Interviewer: The target is an ArsR-family DNA-binding transcriptional regulator from Cryobacterium: MHADAHGAVTYDIVYLLPAVDVVAELANPVRMKIILALRETEMSANHLADIVDGSPRIVARQLARPSAAGIVAERNHGLRVFYCLANEHVADLAINGVLQAQHAVPTEPDTRPSP

The starting nanobody, numbered sequentially along its chain, is: EVQLQASGGGLVQAGGSLRLSCAASGRTPGLFAMAWFRQAPGKEREFVTAINWLIGYTSYTDSVKGRFTISRDNAKNTVYLEMNSLKPEDTAVYYCATSDRPITVRSVSPGDYDYWGQGTQVTVSS

Folding the sequences together gives this model.
Amino acid sequence: MHADAHGAVTYDIVYLLPAVDVVAELANPVRMKIILALRETEMSANHLADIVDGSPRIVARQLARPSAAGIVAERNHGLRVFYCLANEHVADLAINGVLQAQHAVPTEPDTRPSP
Amino acid sequence: EVQLQASGGGLVQAGGSLRLSCAASGRTPGLFAMAWFRQAPGKEREFVTAINWLIGYTSYTDSVKGRFTISRDNAKNTVYLEMNSLKPEDTAVYYCATSDRPITVRSVSPGDYDYWGQGTQVTVSS
């Protein structure tokens, strides 16, 4: 018996496995750029294509899984369709990934006491 | 800590052009945005334009759209402001600013920015 109080056995399936899926959606440079761009404002497939130096078809393919996962949504603005973030959480993950990578970038030589 | 050096200001006649530079040193500039603000005598500092370092997305205040262009050179840790069709109303001290926080180009409040250059004077005569 692996469960203890209140059904702990199902906890990994309810939260941790879906959380892993969310993180996995960021494991792609094109998708990270798209997520960070959508943090600025909602954007059409054409606008996103320009930002990632790709095509609208590539953008749509890259967003199929994030959209199914509820990370990205489509919004109508009159007759035009725009992508937007469903909420800020995935953008915060992308931001922290960039910040973590920035700590690995070499900085200027250590400061030394000087005359 | 980030140190910002703004330069390129001067006196120019209306309709003229200037190019401002903001060079960052000390460490990598803010990850997500660097902005230009301006302050005319007797007025509060106002947002002019910003650029996102990583994705190159930009924003402009309405009064400069079509006349000013912000750009970046990530290799030099420098942003540029090309100012064309200058008007007397553009006369101000221009400040560049950035933040350690992950701000966007829609961060138009001076309070969103942690590091400021000393400013460069732009004077547009009629």
């Amino acid at each position: 018996m692996h469960a203890d109080a209140h059904g702990a056995v199902t906890y990994d399936i309810v939260y941790l496995l879906p959380a892993v899926d969310v993180v996995a959606e960021l494991a792609n440079p094109v998708r990270m750029k798209i997520i960070l761009a959508l943090r600025e404002t909602e954007m059409s497939a054409n606008h996103l294509a320009d930002i990632v130096d790709g095509s609208p078809r590539i953008v749509a393919r890259q967003l199929a899984r994030p959209s199914a996962a509820g990370i990205v949504a489509e919004r109508n603005h009159g007759l035009r369709v725009f992508y937007c973030l469903a909420n800020e959480h995935v953008a915060d993950l992308a931001i922290n990934g960039v910040l973590q990578a920035q700590h690995a970038v070499p900085t200027e030589p250590d400061t030394r006491p000087s005359p | 800590e980030v140190q910002l050096q703004a330069s390129g200001g001067g006196l120019v006649q209306a309709g003229g052009s200037l190019r401002l530079s903001c060079a960052a040193s000390g460490r990598t500039p803010g990850l997500f945005a660097m902005a230009w603000f301006r302050q005319a005598p007797g007025k509060e500092r106002e947002f002019v334009t910003a650029i996102n370092w990583l994705i190159g997305y930009t924003s402009y205040t309405d009064s400069v759209k079509g006349r000013f262009t912000i750009s970046r050179d990530n290799a030099k840790n420098t942003v540029y402001l090309e100012m064309n069709s200058l008007k007397p109303e553009d006369t101000a001290v221009y400040y560049c600013a950035t933040s350690d926080r992950p701000i966007t180009v829609r961060s138009v409040s001076p309070g969103d920015y942690d590091y400021w250059g000393q400013g460069t004077q732009v004077t547009v005569s009629s």

Designer: All structures and outcomes here are computed predictions, with no binding measured.

Interviewer: What does L54F do in the binder's CDR2?

Designer: It ranks lower than the start, our baseline. Leu54 only grazes the target's Lys33, Leu36 and Val98, and with phenylalanine the model cannot place the binder confidently. The ring may be too bulky there.

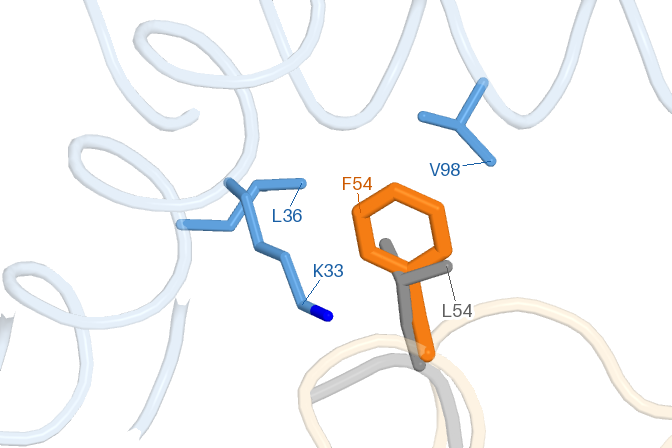
L54F beside target Lys33, Leu36 and Val98, with the old side chain gray, the new one orange and target residues blue. Here and below, any dashes link polar atoms that lie close in one sampled model; some don't hold up in repeat predictions, and the text doesn't count them.

Interviewer: And P29I, in CDR1?

Designer: It ranks about level, so the baseline stays. Pro29 has no consistent partner, and isoleucine just brushes the target's Gln102, while the binder's Leu31 loses contact with target Val98.

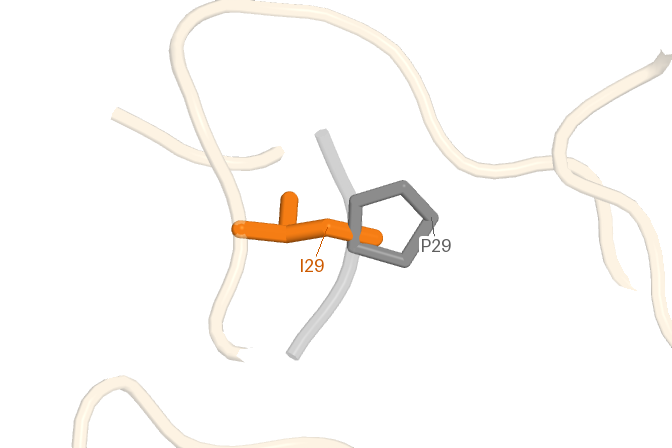
P29I, with the old binder laid onto the new pose and no target residue near enough to draw.

Interviewer: What about I55G+R106E?

Designer: This candidate is predicted to bind worse and has no reliable pose. In the baseline, Ile55 in CDR2 rests on the target's Ala37 and Ile51, and Arg106 in CDR3 hydrogen-bonds to the backbone of target Glu40. Glycine removes a hydrophobic side chain, and glutamate brings negative charge toward an acidic residue. Either could be responsible.

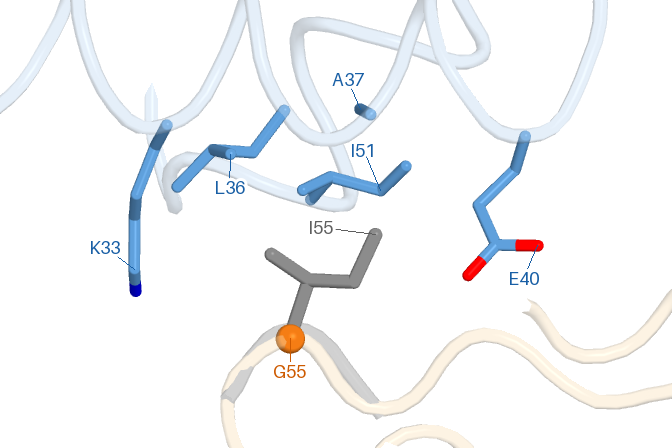
I55G laid onto the earlier pose, near target Ala37 and Ile51.

Interviewer: How does T104S fare in CDR3?

Designer: It ranks lower. Thr104 lies against the target's Glu40, and serine leaves the placement uncertain. Losing the methyl group may cost useful packing.

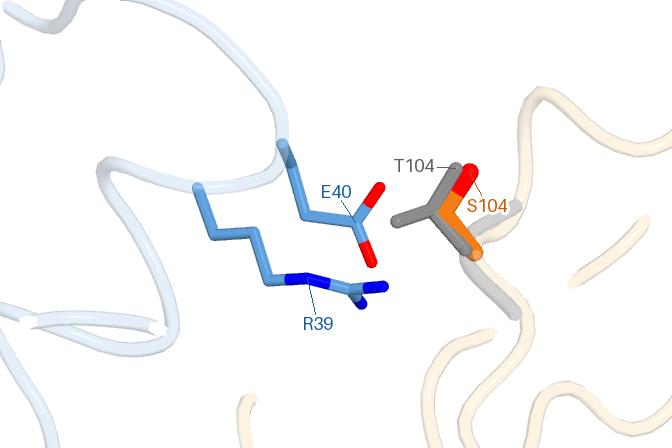
T104S beside target Arg39 and Glu40.

Interviewer: And Y57K, in CDR2?

Designer: By the model, it is less likely to bind. Tyr57 spreads across the target's Glu40, Thr41, Met43 and His47, whereas lysine yields no dependable pose. A flexible chain probably cannot replace that broad ring, even with a charge opposite to Glu40's.

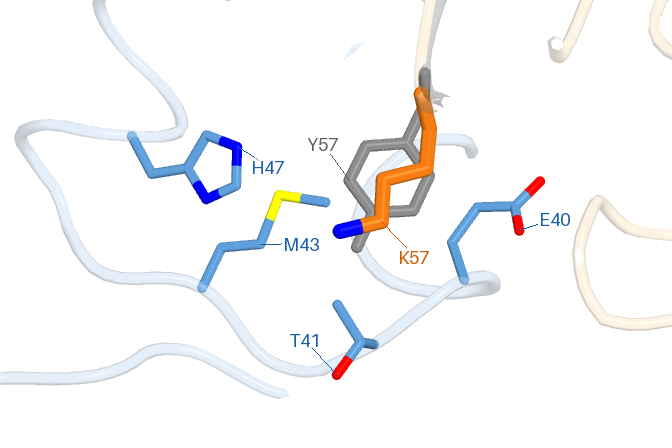
Y57K with target Glu40, Thr41, Met43 and His47.

Interviewer: What happens with T104K?

Designer: It is predicted to bind more tightly and becomes the baseline. Lysine keeps threonine's contact with target Glu40, adds packing against Arg39 and forms a salt bridge with Glu88. Its length seems to supply the surface serine lacks while carrying a positive charge to an acidic partner.

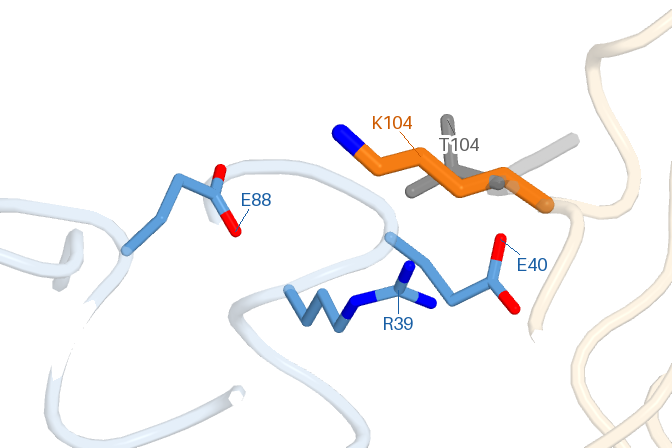
T104K among target Arg39, Glu40 and Glu88.

Interviewer: What of G30L+V105T+D114T?

Designer: The candidate ranks higher, and all three replacements carry forward. In CDR3, Thr105 keeps valine's backbone hydrogen bond to the target's Glu40 and adds side-chain hydrogen bonding and packing there. In CDR1, Gly30 skims target Gln102, but Leu30 has no steady partner, and neither residue at CDR3 position 114 has one. The threonine hydroxyl at 105 is a plausible explanation, though it is not isolated.

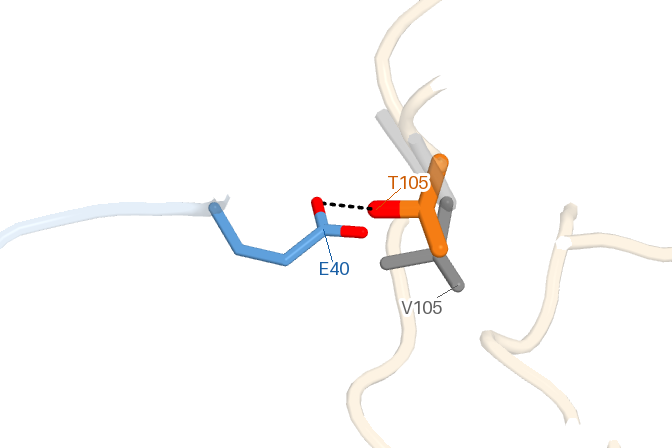
V105T beside target Glu40.

Interviewer: How about F32H+I55L+P102S?

Designer: Predicted binding is far worse, without a trustworthy pose. In the baseline, Phe32 in CDR1 covers the target's Ile95 and Leu99, and Ile55 sits against Lys33, Leu36 and Ala37. The binder's Pro102, in CDR3, touches target Ile95 and makes a backbone hydrogen bond to Arg39. Histidine and serine make hydrophobic contacts more polar, and leucine shifts a branch, so the blame cannot be assigned.

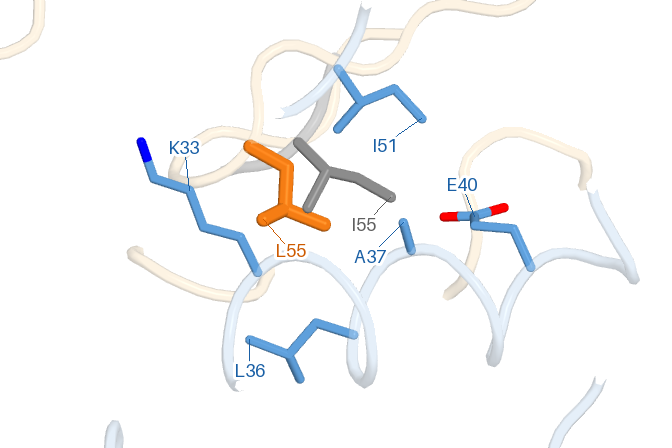
I55L near target Lys33, Leu36 and Ala37.

Interviewer: And P102K alone?

Designer: It ranks lower. Lysine retains proline's contacts with target Arg39 and Ile95 and even adds a hydrogen bond to Asn96, so the contacts don't explain the drop. Proline's rigidity may help shape the loop.

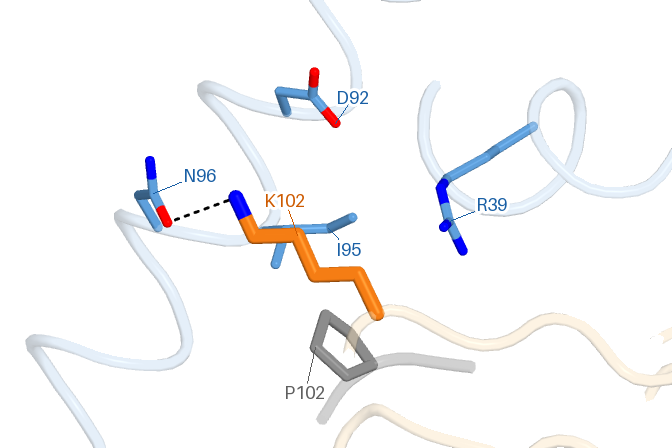
P102K with target Arg39, Asp92, Ile95 and Asn96.

Interviewer: What comes of R27H+I55W?

Designer: It is much less likely to bind, by the model, which settles on no convincing arrangement. Arg27 in CDR1 only skirts the target's His103 and Thr107, while Ile55 nestles against the helix bearing Lys33, Leu36 and Ala37. Tryptophan could crowd that helix, but the histidine may also contribute.

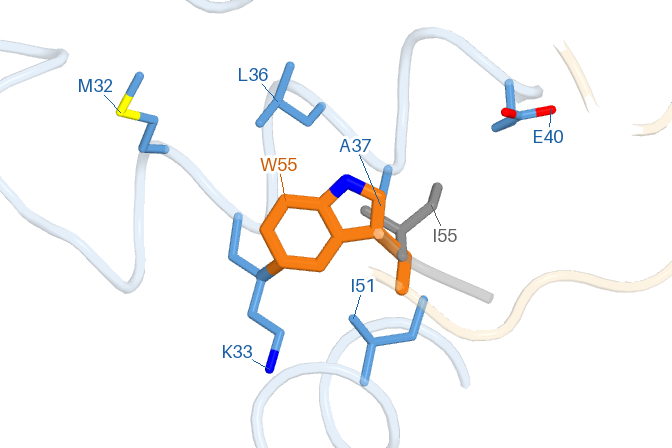
I55W near target Lys33, Leu36, Ala37 and Ile51.

Interviewer: What does L31P do in CDR1?

Designer: It ranks higher and is the new baseline. Leu31 leans on the target's Gln102, whereas proline lies against Ile95, Val98 and Leu99, a hydrophobic patch on a helix. The binder's Arg27 and Leu30 now meet Gln102, with Leu30 also making a backbone hydrogen bond. Proline seems to set the loop in a shape that fits this helix.

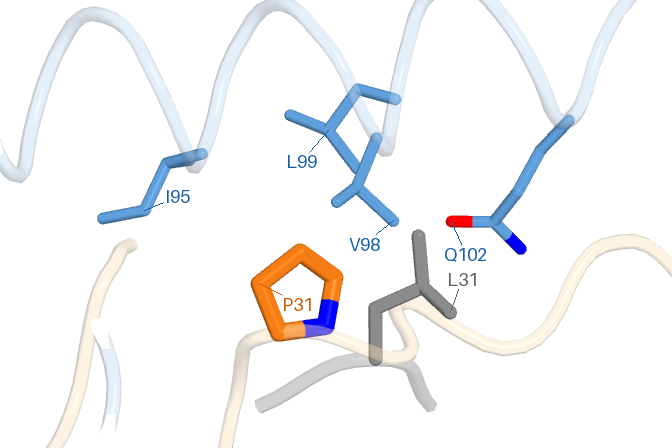
L31P with target Ile95, Val98, Leu99 and Gln102, the old binder laid onto the new pose.

Interviewer: And L30I+L54V?

Designer: The pair is predicted to bind more weakly. Ile30 keeps the backbone bond to target Gln102 but loses leucine's packing. Leu54 now rests on target Val98, which the shorter valine hardly reaches. Although the binder's Phe32 picks up Val98, its Arg27 and Thr28 lose their contacts with Gln102, and Pro31 leaves Ile95. CDR1 appears to loosen, through either replacement or both.

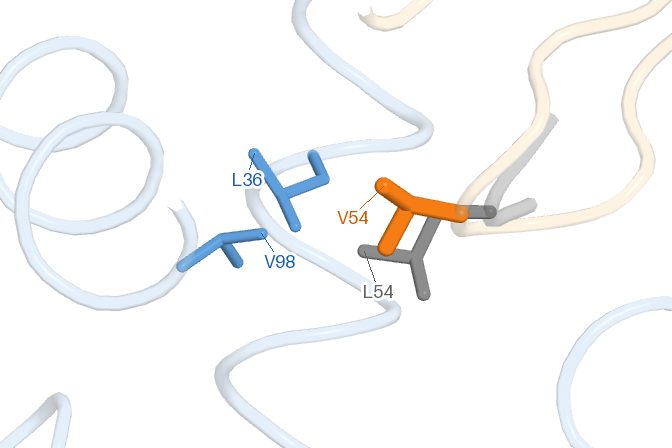
L54V beside target Leu36 and Val98.

Interviewer: How does T28V+P29R do in CDR1?

Designer: It ranks higher, and both replacements join the baseline. Val28 preserves threonine's backbone hydrogen bond to target Gln102. Arg29 lies against target Leu99, which proline only brushes, and the binder's Arg106 regains its bond to the Glu40 backbone. Arginine's long aliphatic stem may help, but its share cannot be separated from valine's.

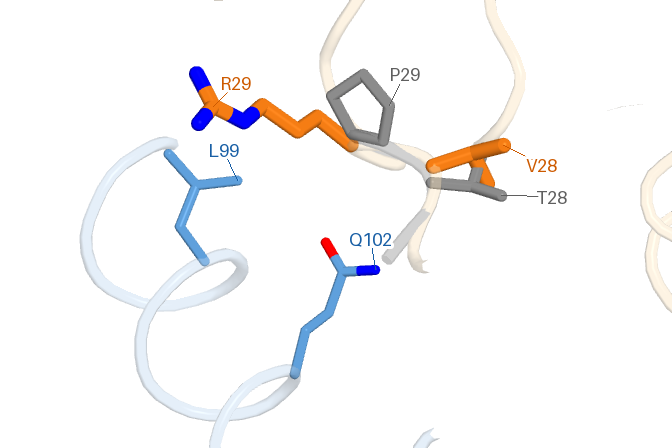
T28V+P29R with target Leu99 and Gln102.

Interviewer: What about I55Y?

Designer: It ranks far lower. Isoleucine fits against the target's Lys33, Leu36 and Ala37, while tyrosine gives no credible pose. This replacement is isolated, and it suggests that the site needs a compact hydrophobic side chain of a particular shape.

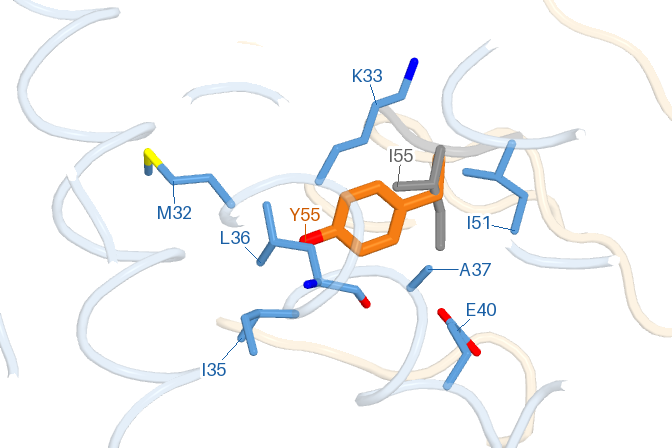
I55Y laid onto the earlier pose, near target Lys33, Leu36 and Ala37.

Interviewer: And V28T+T105V, which restores two starting residues?

Designer: It is predicted to bind far worse. Val105 keeps only the backbone bond to target Glu40, and Thr28 loses the bond to Gln102, merely grazing Thr107. The binder's Arg29 leaves Leu99, and Pro31 leaves Ile95 and Val98. New contacts from its Phe32 to Leu99 and Pro102 to Ile95 apparently do not compensate. Both loops change, so neither reversal alone takes the blame.

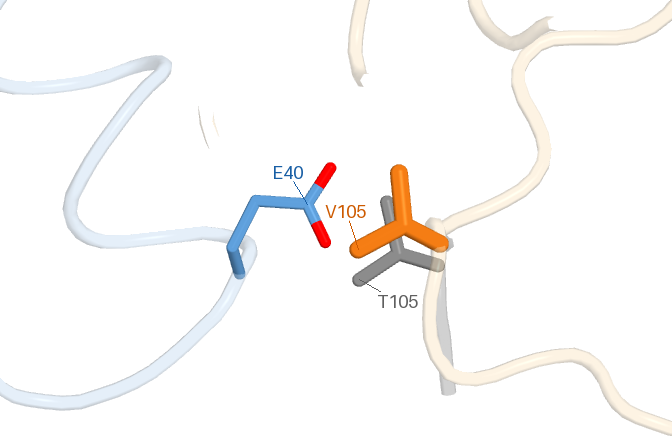
T105V beside target Glu40.

Interviewer: What happens with P31L+I55E+Y57D?

Designer: This candidate ranks far lower. The binder adopts a different pose, in which Leu31 and Asp57 have no stable partners, giving up proline's hydrophobic patch and tyrosine's broad contact. Glu55 forms a salt bridge with target Lys33 but loses isoleucine's contacts with Leu36 and Ala37. The charge pair seems a poor exchange for so much packing.

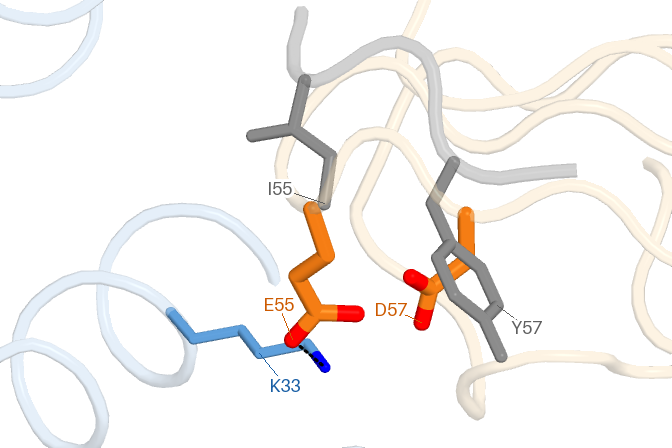
I55E+Y57D with target Lys33, the old binder laid onto the new pose.

Interviewer: And L30V+P102H?

Designer: By the model, it is less likely to bind. Val30 keeps leucine's contacts with the target's Gln102. The binder's His102 keeps the backbone bond to target Arg39 and adds contact with Ile95. The contacts offer no explanation, though the result again fits a preference for proline.

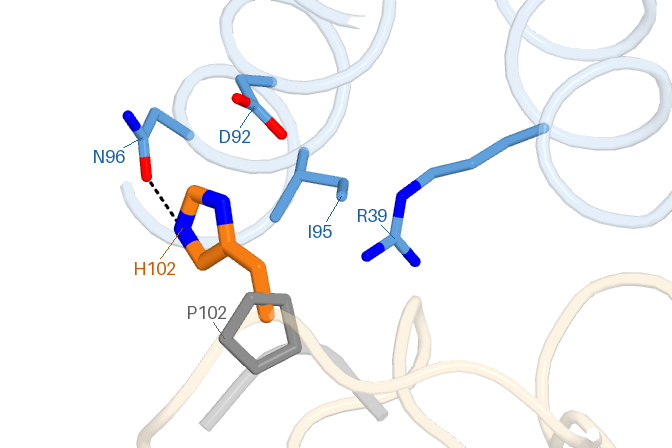
P102H with target Arg39, Asp92, Ile95 and Asn96.

Interviewer: What about I55N+Y57L+T105D?

Designer: Predicted binding is much weaker, and the pose is unresolved. Asparagine puts a polar group where Ile55 meets target Leu36 and Ala37, leucine removes the ring covering Glu40, Thr41, Met43 and His47, and aspartate sets a negative charge where Thr105 bonds to Glu40. Any of these could hurt.

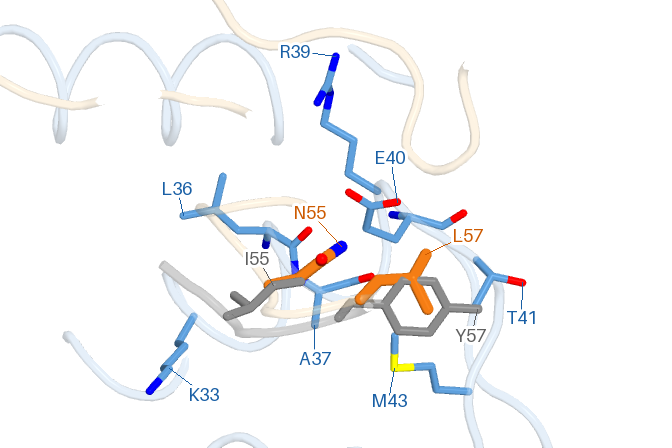
I55N+Y57L laid onto the earlier pose, near target Leu36, Ala37, Glu40 and Met43.

Interviewer: Which design comes out best overall?

Designer: The one carrying T28V+P29R+G30L+L31P+T104K+V105T+D114T, which ranks far above the start and has a confidently predicted interface: EVQLQASGGGLVQAGGSLRLSCAASGRVRLPFAMAWFRQAPGKEREFVTAINWLIGYTSYTDSVKGRFTISRDNAKNTVYLEMNSLKPEDTAVYYCATSDRPIKTRSVSPGDYTYWGQGTQVTVSS

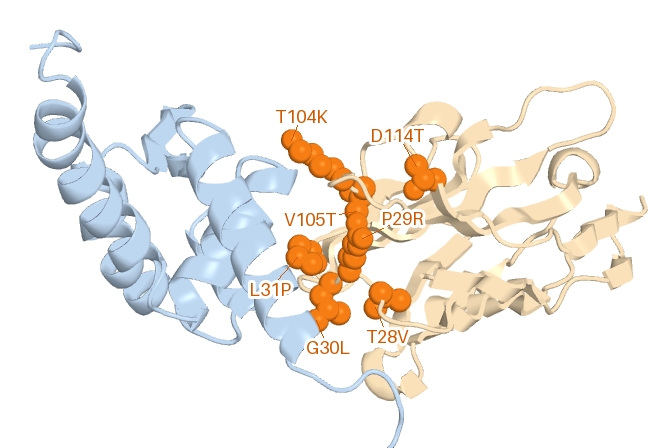
The final complex, with the target pale blue, the binder pale orange and side chains that differ from the start as orange spheres.

Interviewer: What does this target want from a binder?

Designer: The predictions favor engaging two regions. Around the target's Arg39 and Glu40, they favor hydrogen bonds from the binder's Asn52, Thr105 and Arg106, a rigid Pro102, and a long, positive Lys104 that reaches target Glu88 despite the like charge of Arg39. Nearby, they favor the aromatic Tyr57 over target Glu40, Thr41, Met43 and His47, and the compact Ile55 against Lys33, Leu36 and Ala37.

On the helix carrying the target's Ile95, Val98 and Leu99, they favor nonpolar packing from the binder's Pro31, Phe32 and the stem of Arg29, with Arg27, Val28 and Leu30 hydrogen-bonding to target Gln102. Support is firmest for Lys104 and Pro31, each gained alone.

They disfavor the aromatic replacements at binder positions 54 and 55, serine at 104, and losing Tyr57 or Pro102. Acidic replacements facing target Glu40 also look unpromising, though they appear only in combinations. An added hydrogen bond or salt bridge does not ensure better predicted binding, especially if packing or loop shape is sacrificed for it.